Side-chain swaps in a nanobody against a translation initiation factor

The target was a translation initiation factor from Gammaproteobacteria, or possibly one domain of it.

Target sequence: MPKETRLVYSTESGRFRSDSASSHPVNPDDSVCRVRRETKGRGGKEATVVWDVPGGEAELKSLGKAIKQRLGTGGSVKDGQIVIQGDHVEPILSFLKDKGFQAKKAGG

Starting nanobody, numbered sequentially rather than by an antibody scheme: QLQLVESGGGLVQAGGSLRLSCTASGSIFLMGWFRQGPGKEREFVAVIEWLTGDTYYVDSVKGRFTISRDNAKNTLYLQMNSLKSEDTAVYYCAARGFNPLGKTYWGKGTRVTVSS

Modelled complex:
Amino acid sequence: MPKETRLVYSTESGRFRSDSASSHPVNPDDSVCRVRRETKGRGGKEATVVWDVPGGEAELKSLGKAIKQRLGTGGSVKDGQIVIQGDHVEPILSFLKDKGFQAKKAGG
Amino acid sequence: QLQLVESGGGLVQAGGSLRLSCTASGSIFLMGWFRQGPGKEREFVAVIEWLTGDTYYVDSVKGRFTISRDNAKNTLYLQMNSLKSEDTAVYYCAARGFNPLGKTYWGKGTRVTVSS
């Protein structure tokens, strides 16, 4: 029998496994998410970048998907950051706070 | 970190329905239900990815049980329809935060008894 019951995956949920998982979280649970508008290095197009998010890659991809669904826009998760197309700083701050994250607008 | 408060268990006749609730605090990645029948090991029932709403079920409850959430109340539900005697168990709410190496938090359980 399992030594400890954990909230882990069926075959359908395997893409969000904590065993890739043996990897340590990038940021601690009480990390303050930071949100900033960005244009540099993007061909002049605006994006909204979120970083210092608690969790590993699977958790960040889930959060990124939820933000994209909420805003109806595109984006990706890369290098521990969530990048959302367009200028969405305030809606993303509100969303993060509604979901129980600490979040703040960063300069720039 | 995560605190879970669950309710809704009781006695119900086979074919009947029951709804379980579980209120959580904190940032949730996964939240779901497990159950333990008499003399059996605890088994998975259903889970929801909190932020996306994506759901997963054990095959034996598909079509009969529905997991859902109310984001405003930070509350998880399990609607159990077409109940059978084999659904008799203590039902446990469980939650996991965003730290994949963190522990799973458990409620103290709510008893569901399905009489024939």

All structures and effects on binding were computed with a model, and none was measured.

Trial 1 made the swaps E49R and R96F in the starting binder, the first parent sequence. E49 had grazed target S62, while R96 had rested on target L7 and formed a salt bridge with target E59. The variant underperformed in silico and was set aside. It could not be placed reliably on the target. Reversing one charge and removing another may have upset the electrostatic match, but neither swap could be singled out.

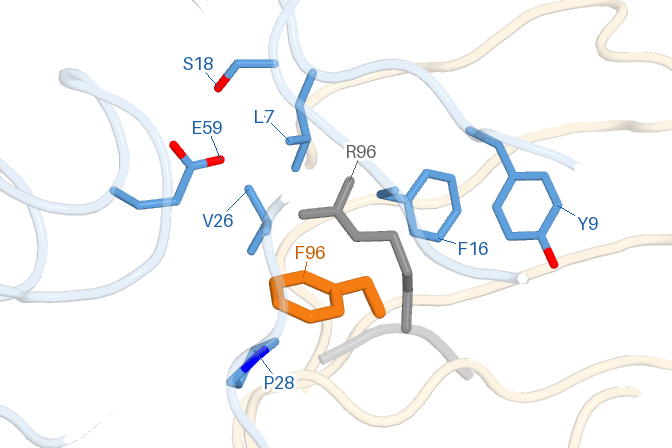
Binder swap R96F near target L7, F16 and E59, with the old side chain gray, the new one orange and target residues blue. In every panel, a dashed line is a polar contact in that particular model; the text follows the consensus of the predictions, so the two can differ.

Trial 2 combined F29M and M31E. Binder F29 had lain against target E59 and S62, whereas M31 had no steady partner. The predicted effect was strongly negative, and no dependable pose emerged. A flexible methionine may have covered the target helix less well than a flat ring, or the new charge at 31 may have disturbed the binder itself.

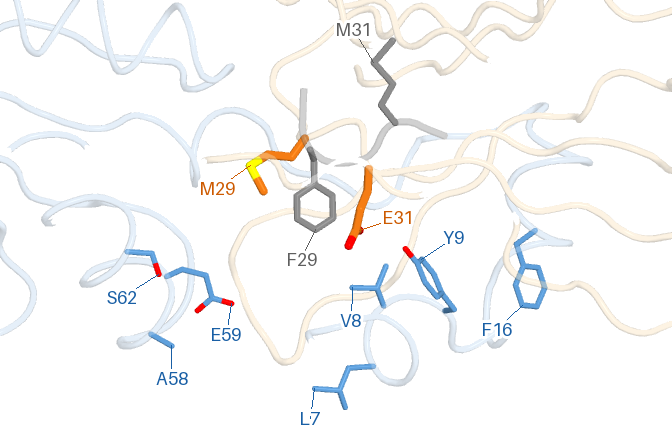
Binder swaps F29M and M31E, with target L7, F16, E59 and S62.

Trial 3 introduced T52I and D54G. Binder T52 had touched target S62 and K65, and D54 had formed a salt bridge with that lysine. The pair was predicted to be helpful and entered the parent sequence. I52 lay against target K65 and A66, binder L51 also reached A66, and G54 made no lasting contact. Better nonpolar coverage of the helix plausibly outweighed the salt bridge, since exposed charge pairs often contribute little in water.

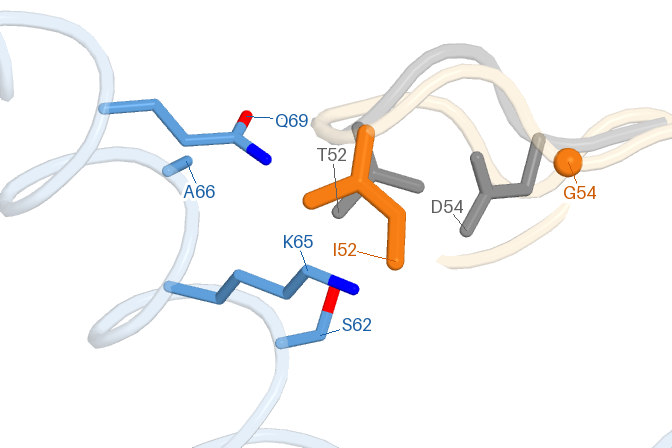
Binder swaps T52I and D54G beside target S62, K65, A66 and Q69.

Trial 4 tested G26A and S27Y. Binder G26 had brushed target K99 and G100, and S27 had sat against target G100 and F101. The variant was predicted to bind worse. A26 had no stable contact and Y27 only skimmed target K99. As the pose moved, binder N99 gained a backbone hydrogen bond to target D29, but binder F29, L51 and F98 lost target A58, A66 and L63, respectively. This loop probably needed small residues to sit close.

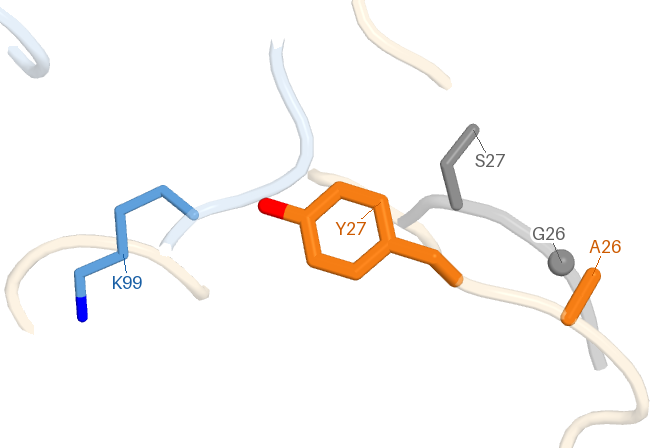
Binder swaps S27Y and G26A near target K99, with the old binder overlaid on the new pose.

Trial 5 paired G97F with N99S. Binder G97 had no regular partner, and N99 had only lightly touched target V26, G55 and E59. The variant outperformed the parent sequence by a wide margin in silico and replaced it. In a shifted pose, S99 met target D29 and hydrogen-bonded to its backbone, while binder L101 gained target H24, G55 and G56. Binder R96 lost its salt bridge, and S27 left target G100. F97 made no steady contact, so any contribution was probably indirect, perhaps a stiffening of the loop once glycine was gone.

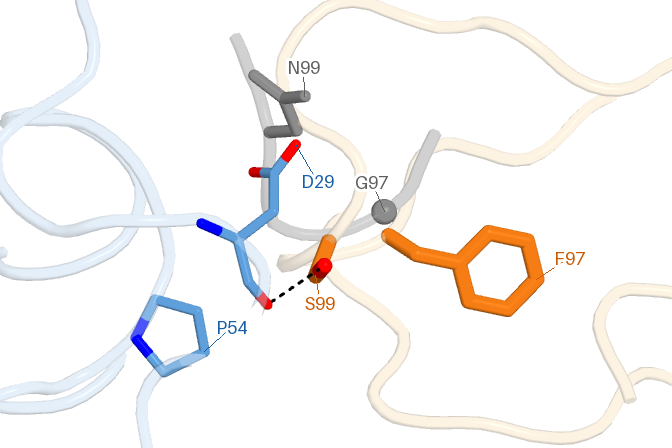
Binder swaps N99S and G97F near target D29 and P54, with the old binder overlaid on the new pose.

Trial 6 made M31I and L101S. Binder M31 had grazed target F16. L101 had spread over target S23, H24, P25, G55, G56 and E59, with a backbone hydrogen bond to D29. The swaps were predicted to be harmless but brought no gain and were not kept. I31 still grazed F16, and S101 had no steady partner. The binder moved, hydrogen-bonding S27 to the target G100 backbone and E49 to target S62 and restoring the R96 salt bridge, which may have offset the lost contacts.

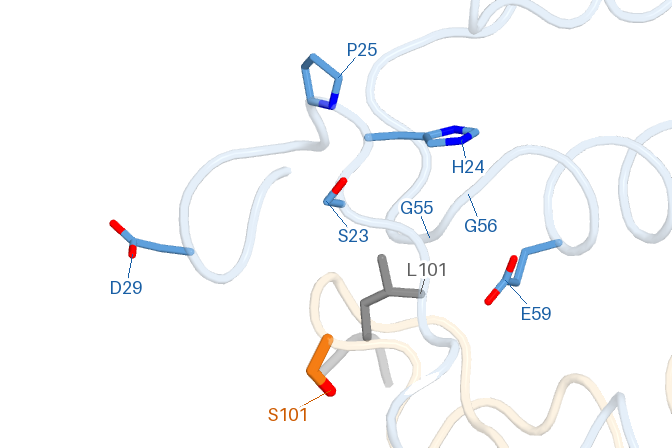
Binder swap L101S, with target S23, H24, P25, D29 and G55.

Trial 7 tried L51F and L101I. Binder L51 had nestled against target L63, A66 and K99, and L101 had held the broad patch just described. The variant was predicted to bind far worse and had no reliable pose. Because position 101 had tolerated serine, crowding by the ring at 51 seemed the likelier cause, although a branched isoleucine could also have strained its loop.

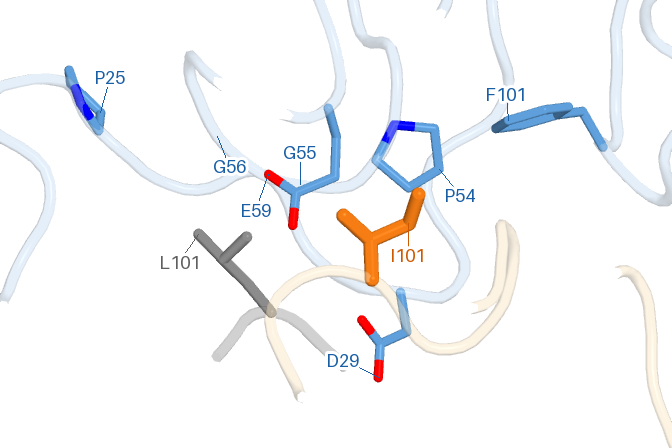
Binder swap L101I among target P25, D29, G55, G56 and E59.

Trial 8 brought together G26M and I52V. Binder G26 had skimmed target K99 and G100, and I52 had leaned on target K65 and A66. The predicted effect was negative. M26 found no partner, while V52 kept both helix contacts and added target Q69. The pose shifted, and binder L101 lost target H24, P25 and E59. As in trial 4, replacing G26 may have altered a loop shape that depended on glycine.

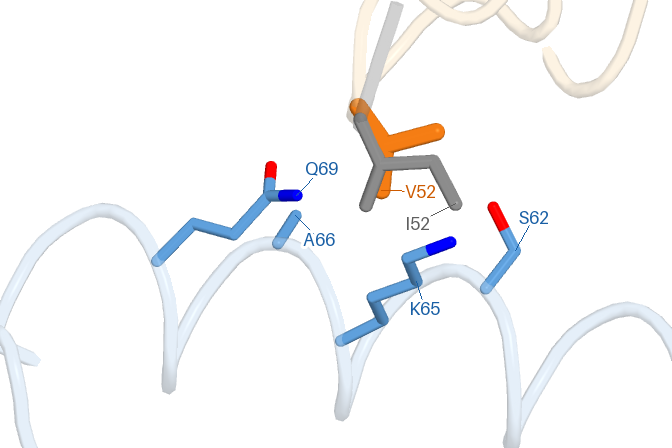
Binder swap I52V beside target S62, K65, A66 and Q69.

Trial 9 introduced V47N and F98N. Binder V47 had touched target F16, and F98 had fitted among target V53, E59, L63 and F101. The pair was predicted to be very harmful, leaving no credible pose. Both swaps put polar amides against largely nonpolar surfaces, where they would probably shed water without gaining hydrogen bonds in return.

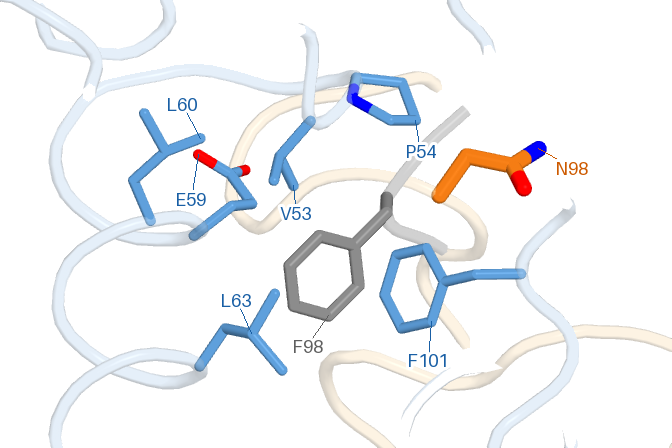
Binder swap F98N near target V53, E59, L63 and F101, with the variant overlaid on the earlier pose.

Trial 10 combined P100W and L101S. Binder P100 had made only glancing contact with target D29, while L101 had covered the target loops around H24 and G55. The variant was predicted to bind better and became the parent sequence. W100 lay across target D52, V53 and P54 and hydrogen-bonded to S31, while S101 just brushed target V26. In the new pose, binder S99 traded its bond to target D29 for a backbone-to-backbone bond with G55, and binder E49 bonded to target S62. Since L101S had brought no gain in trial 6, the likelier contributor was tryptophan, which offers both a broad ring and a hydrogen-bond donor.

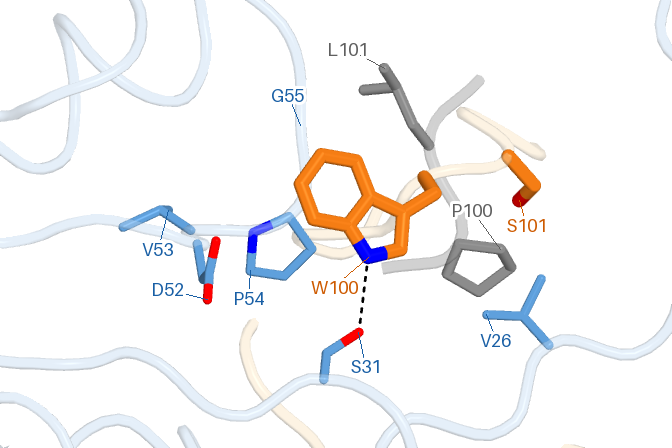
Binder swaps L101S and P100W near target V26, S31, D52, V53 and P54, with the old binder overlaid on the new pose.

Trial 11 tested V47F and F98L. Binder V47 had rested on target L7 and F16, and F98 on target E59, L63 and F101. The variant underperformed badly in silico, and its position was uncertain. Leucine is hydrophobic but may not have filled the space left by the ring at 98. Added bulk at 47 could not be excluded as a cause.

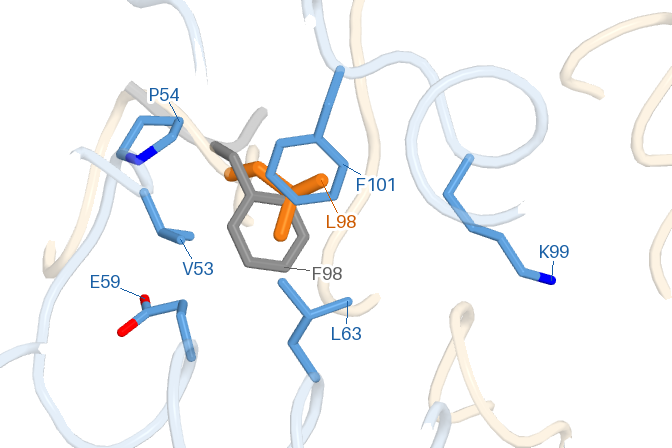
Binder swap F98L among target V53, E59, L63 and F101.

Trial 12 made E49I and S99V. Binder E49 had hydrogen-bonded to target S62, and the S99 backbone to that of target G55. The swaps were predicted to be harmful. Both bonds disappeared, with I49 scarcely reaching S62 and V99 lying against target P28 and P54. Binder F98 took over the G55 bond, but W100 lost target S31, D52 and V53. The branched valine may have repositioned the loop at the tryptophan's expense.

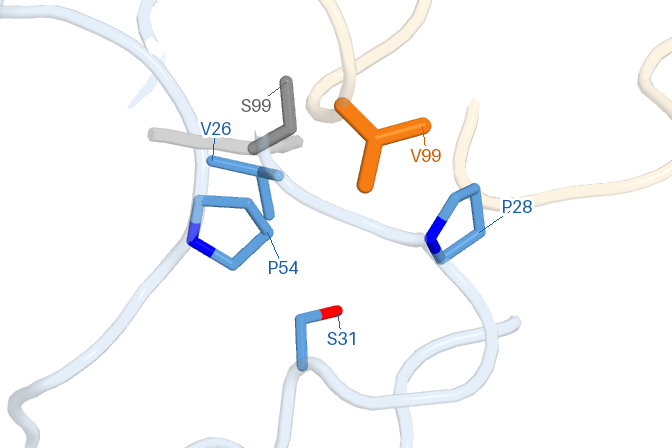
Binder swap S99V, with target V26, P28, S31 and P54.

Trial 13 paired V47I with L51D. Binder V47 had contacted target L7 and F16, and L51 target L63, A66 and K99. The variant was predicted to bind worse. I47 met target E12, R15 and F16, while D51 formed a salt bridge with target K99 but no longer reached L63. The hydrogen bonds of binder E49 and S99 vanished as the pose moved. The new charge pair apparently did not repay these losses.

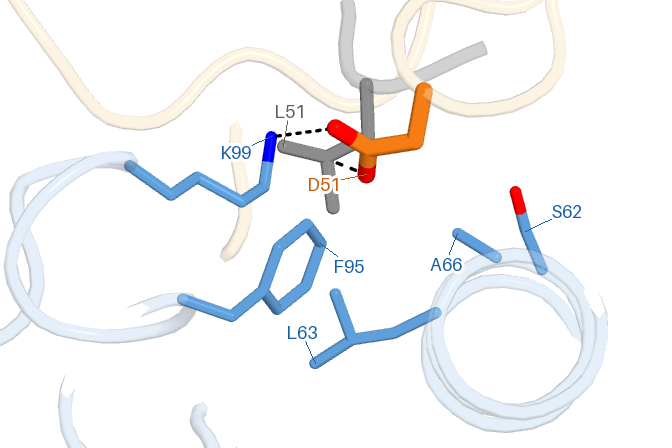
Binder swap L51D beside target L63, A66, F95 and K99.

Trial 14 introduced R96T and S99Q. Binder R96 had by now only brushed target E59, and S99 had held its backbone bond to target G55. The predicted effect was negative. T96 touched target L7, Q99 touched target P54, and binder S101 bonded to target E59, yet W100 again lost target S31, D52 and V53. The echo of trial 12 suggested that a larger residue at 99 displaced its neighbor.

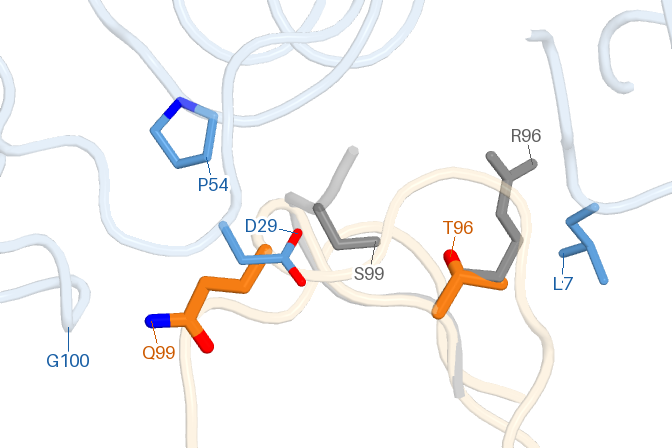
Binder swaps S99Q and R96T near target L7, D29 and P54, with the old binder overlaid on the new pose.

Trial 15 tried S27Y and W100T. Binder S27 had adjoined target G100 and F101, and W100 had engaged target S31, D52, V53 and P54. The pair was predicted to be severely harmful, and no trustworthy pose was found. Threonine was probably too small to replace the indole ring, and tyrosine at 27 may have added to the cost.

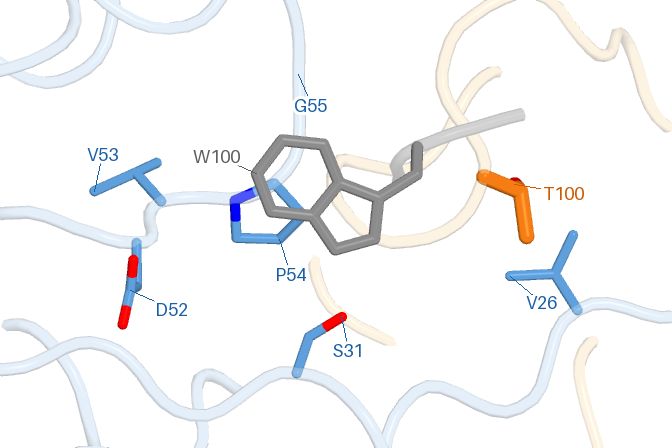
Binder swap W100T near target S31, D52, V53 and P54, with the variant overlaid on the earlier pose.

Trial 16 combined S27Y with F29K. Binder S27 had lain beside target G100 and F101, and F29 had covered target A58, E59 and S62. The variant greatly underperformed in silico and lacked a dependable pose. Although lysine might have paired with target E59, the result, like that of trial 2, was consistent with this helix surface preferring a ring. The tyrosine's share remained unknown.

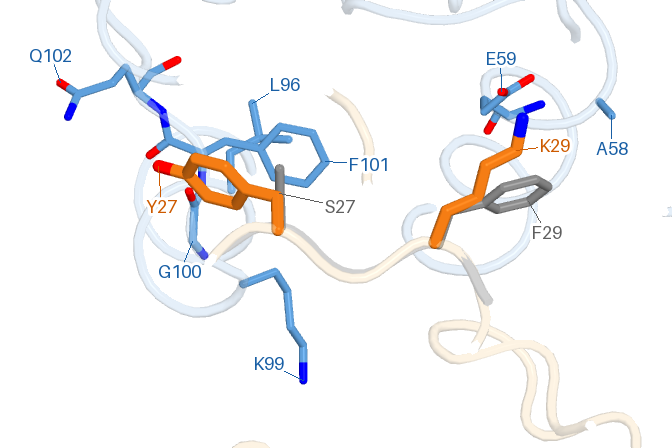
Binder swaps S27Y and F29K near target A58, E59, G100 and F101, with the variant overlaid on the earlier pose.

Trial 17 made I52L and F98L. Binder I52 had pressed against target K65 and A66, and F98 against target E59, L63 and F101. The predicted effect was strongly negative, with no reliable placement. Every variant lacking F98 had fared very poorly whatever the accompanying swap, which pointed to a need for aromatic size and shape beyond hydrophobicity alone.

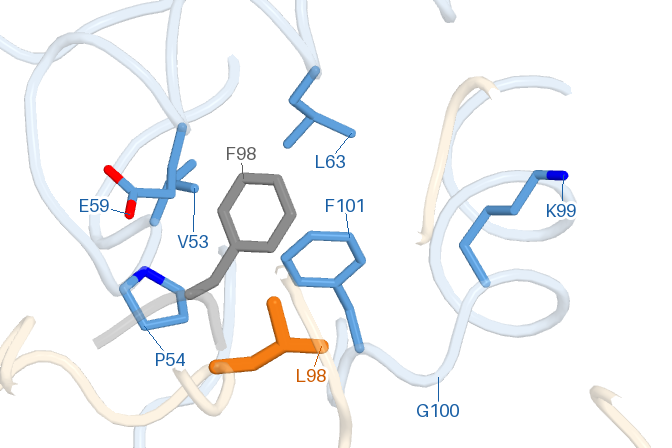
Binder swap F98L, with target P54, E59, L63 and F101.

Trial 18 tested F29R and W100S. Binder F29 had rested on target A58, E59 and S62, while W100 had spanned target D52 to P54 and bonded to S31. The variant was predicted to bind much worse, and its pose was unresolved. Replacing both rings with polar side chains probably removed packing from separate parts of the interface at once.

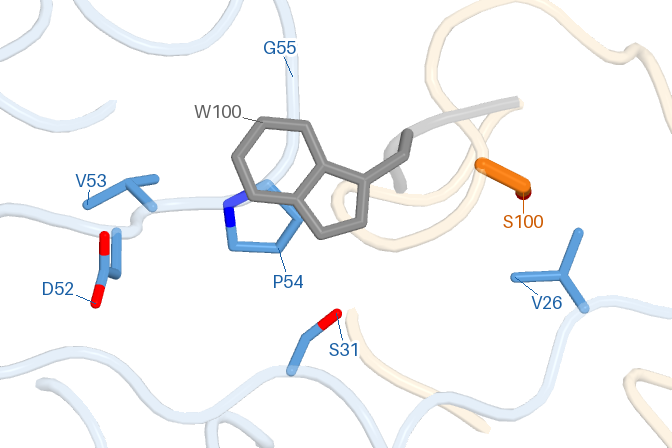
Binder swap W100S near target S31, D52, V53 and P54, with the variant overlaid on the earlier pose.

Trial 19 introduced V47W and T104I. Binder V47 had touched target L7 and F16, and T104 had no consistent partner. The predicted effect was neutral, so the parent sequence stood. In a shifted pose, W47 met target E12, R15 and F16, and I104 met target F16 and R17. These added contacts brought no evident benefit, but the tolerance of bulk at 47 further implicated F98L in trial 11.

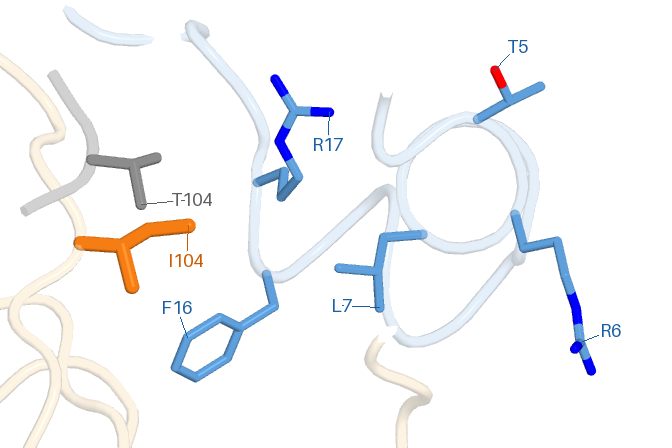
Binder swap T104I near target L7, F16 and R17.

The best design overall was that of trial 10, carrying T52I, D54G, G97F, N99S, P100W and L101S. It was predicted to bind far better than the starting nanobody, with a confidently modelled interface.

Final sequence: QLQLVESGGGLVQAGGSLRLSCTASGSIFLMGWFRQGPGKEREFVAVIEWLIGGTYYVDSVKGRFTISRDNAKNTLYLQMNSLKSEDTAVYYCAARFFSWSGKTYWGKGTRVTVSS

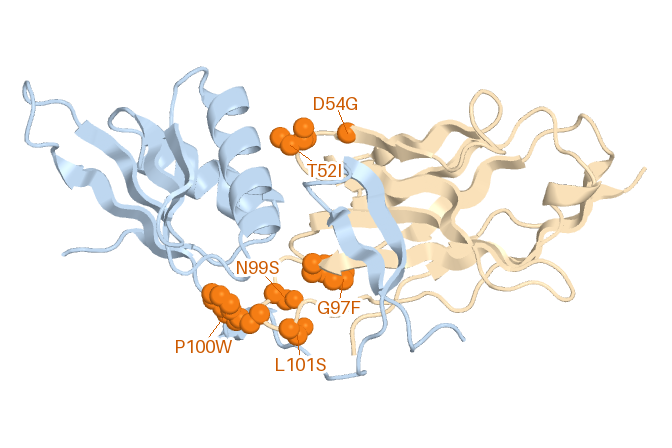
The whole final complex, with the target pale blue, the binder pale orange and side chains that differ from the start as orange spheres.

For this target, the predictions favored a binder with aromatic anchors: F29 on target A58, E59 and S62, F98 against target E59, L63 and F101, and W100 across target D52 to P54 with a hydrogen bond to S31. They also favored aliphatic residues at binder 51 and 52 along the target helix from L63 to A66, and nonpolar cover of target L7 and F16 by binder L30 and V47, with room for more bulk at 47. Small residues suited binder positions 26, 27 and 99, and binder E49 supplied a hydrogen bond to target S62.

The predictions disfavored smaller or polar replacements for the anchors, larger residues at binder 26, 27 or 99, and a ring or negative charge at 51, even when that charge made a salt bridge. Because the swaps came in pairs, each of these preferences remained an inference from patterns across variants.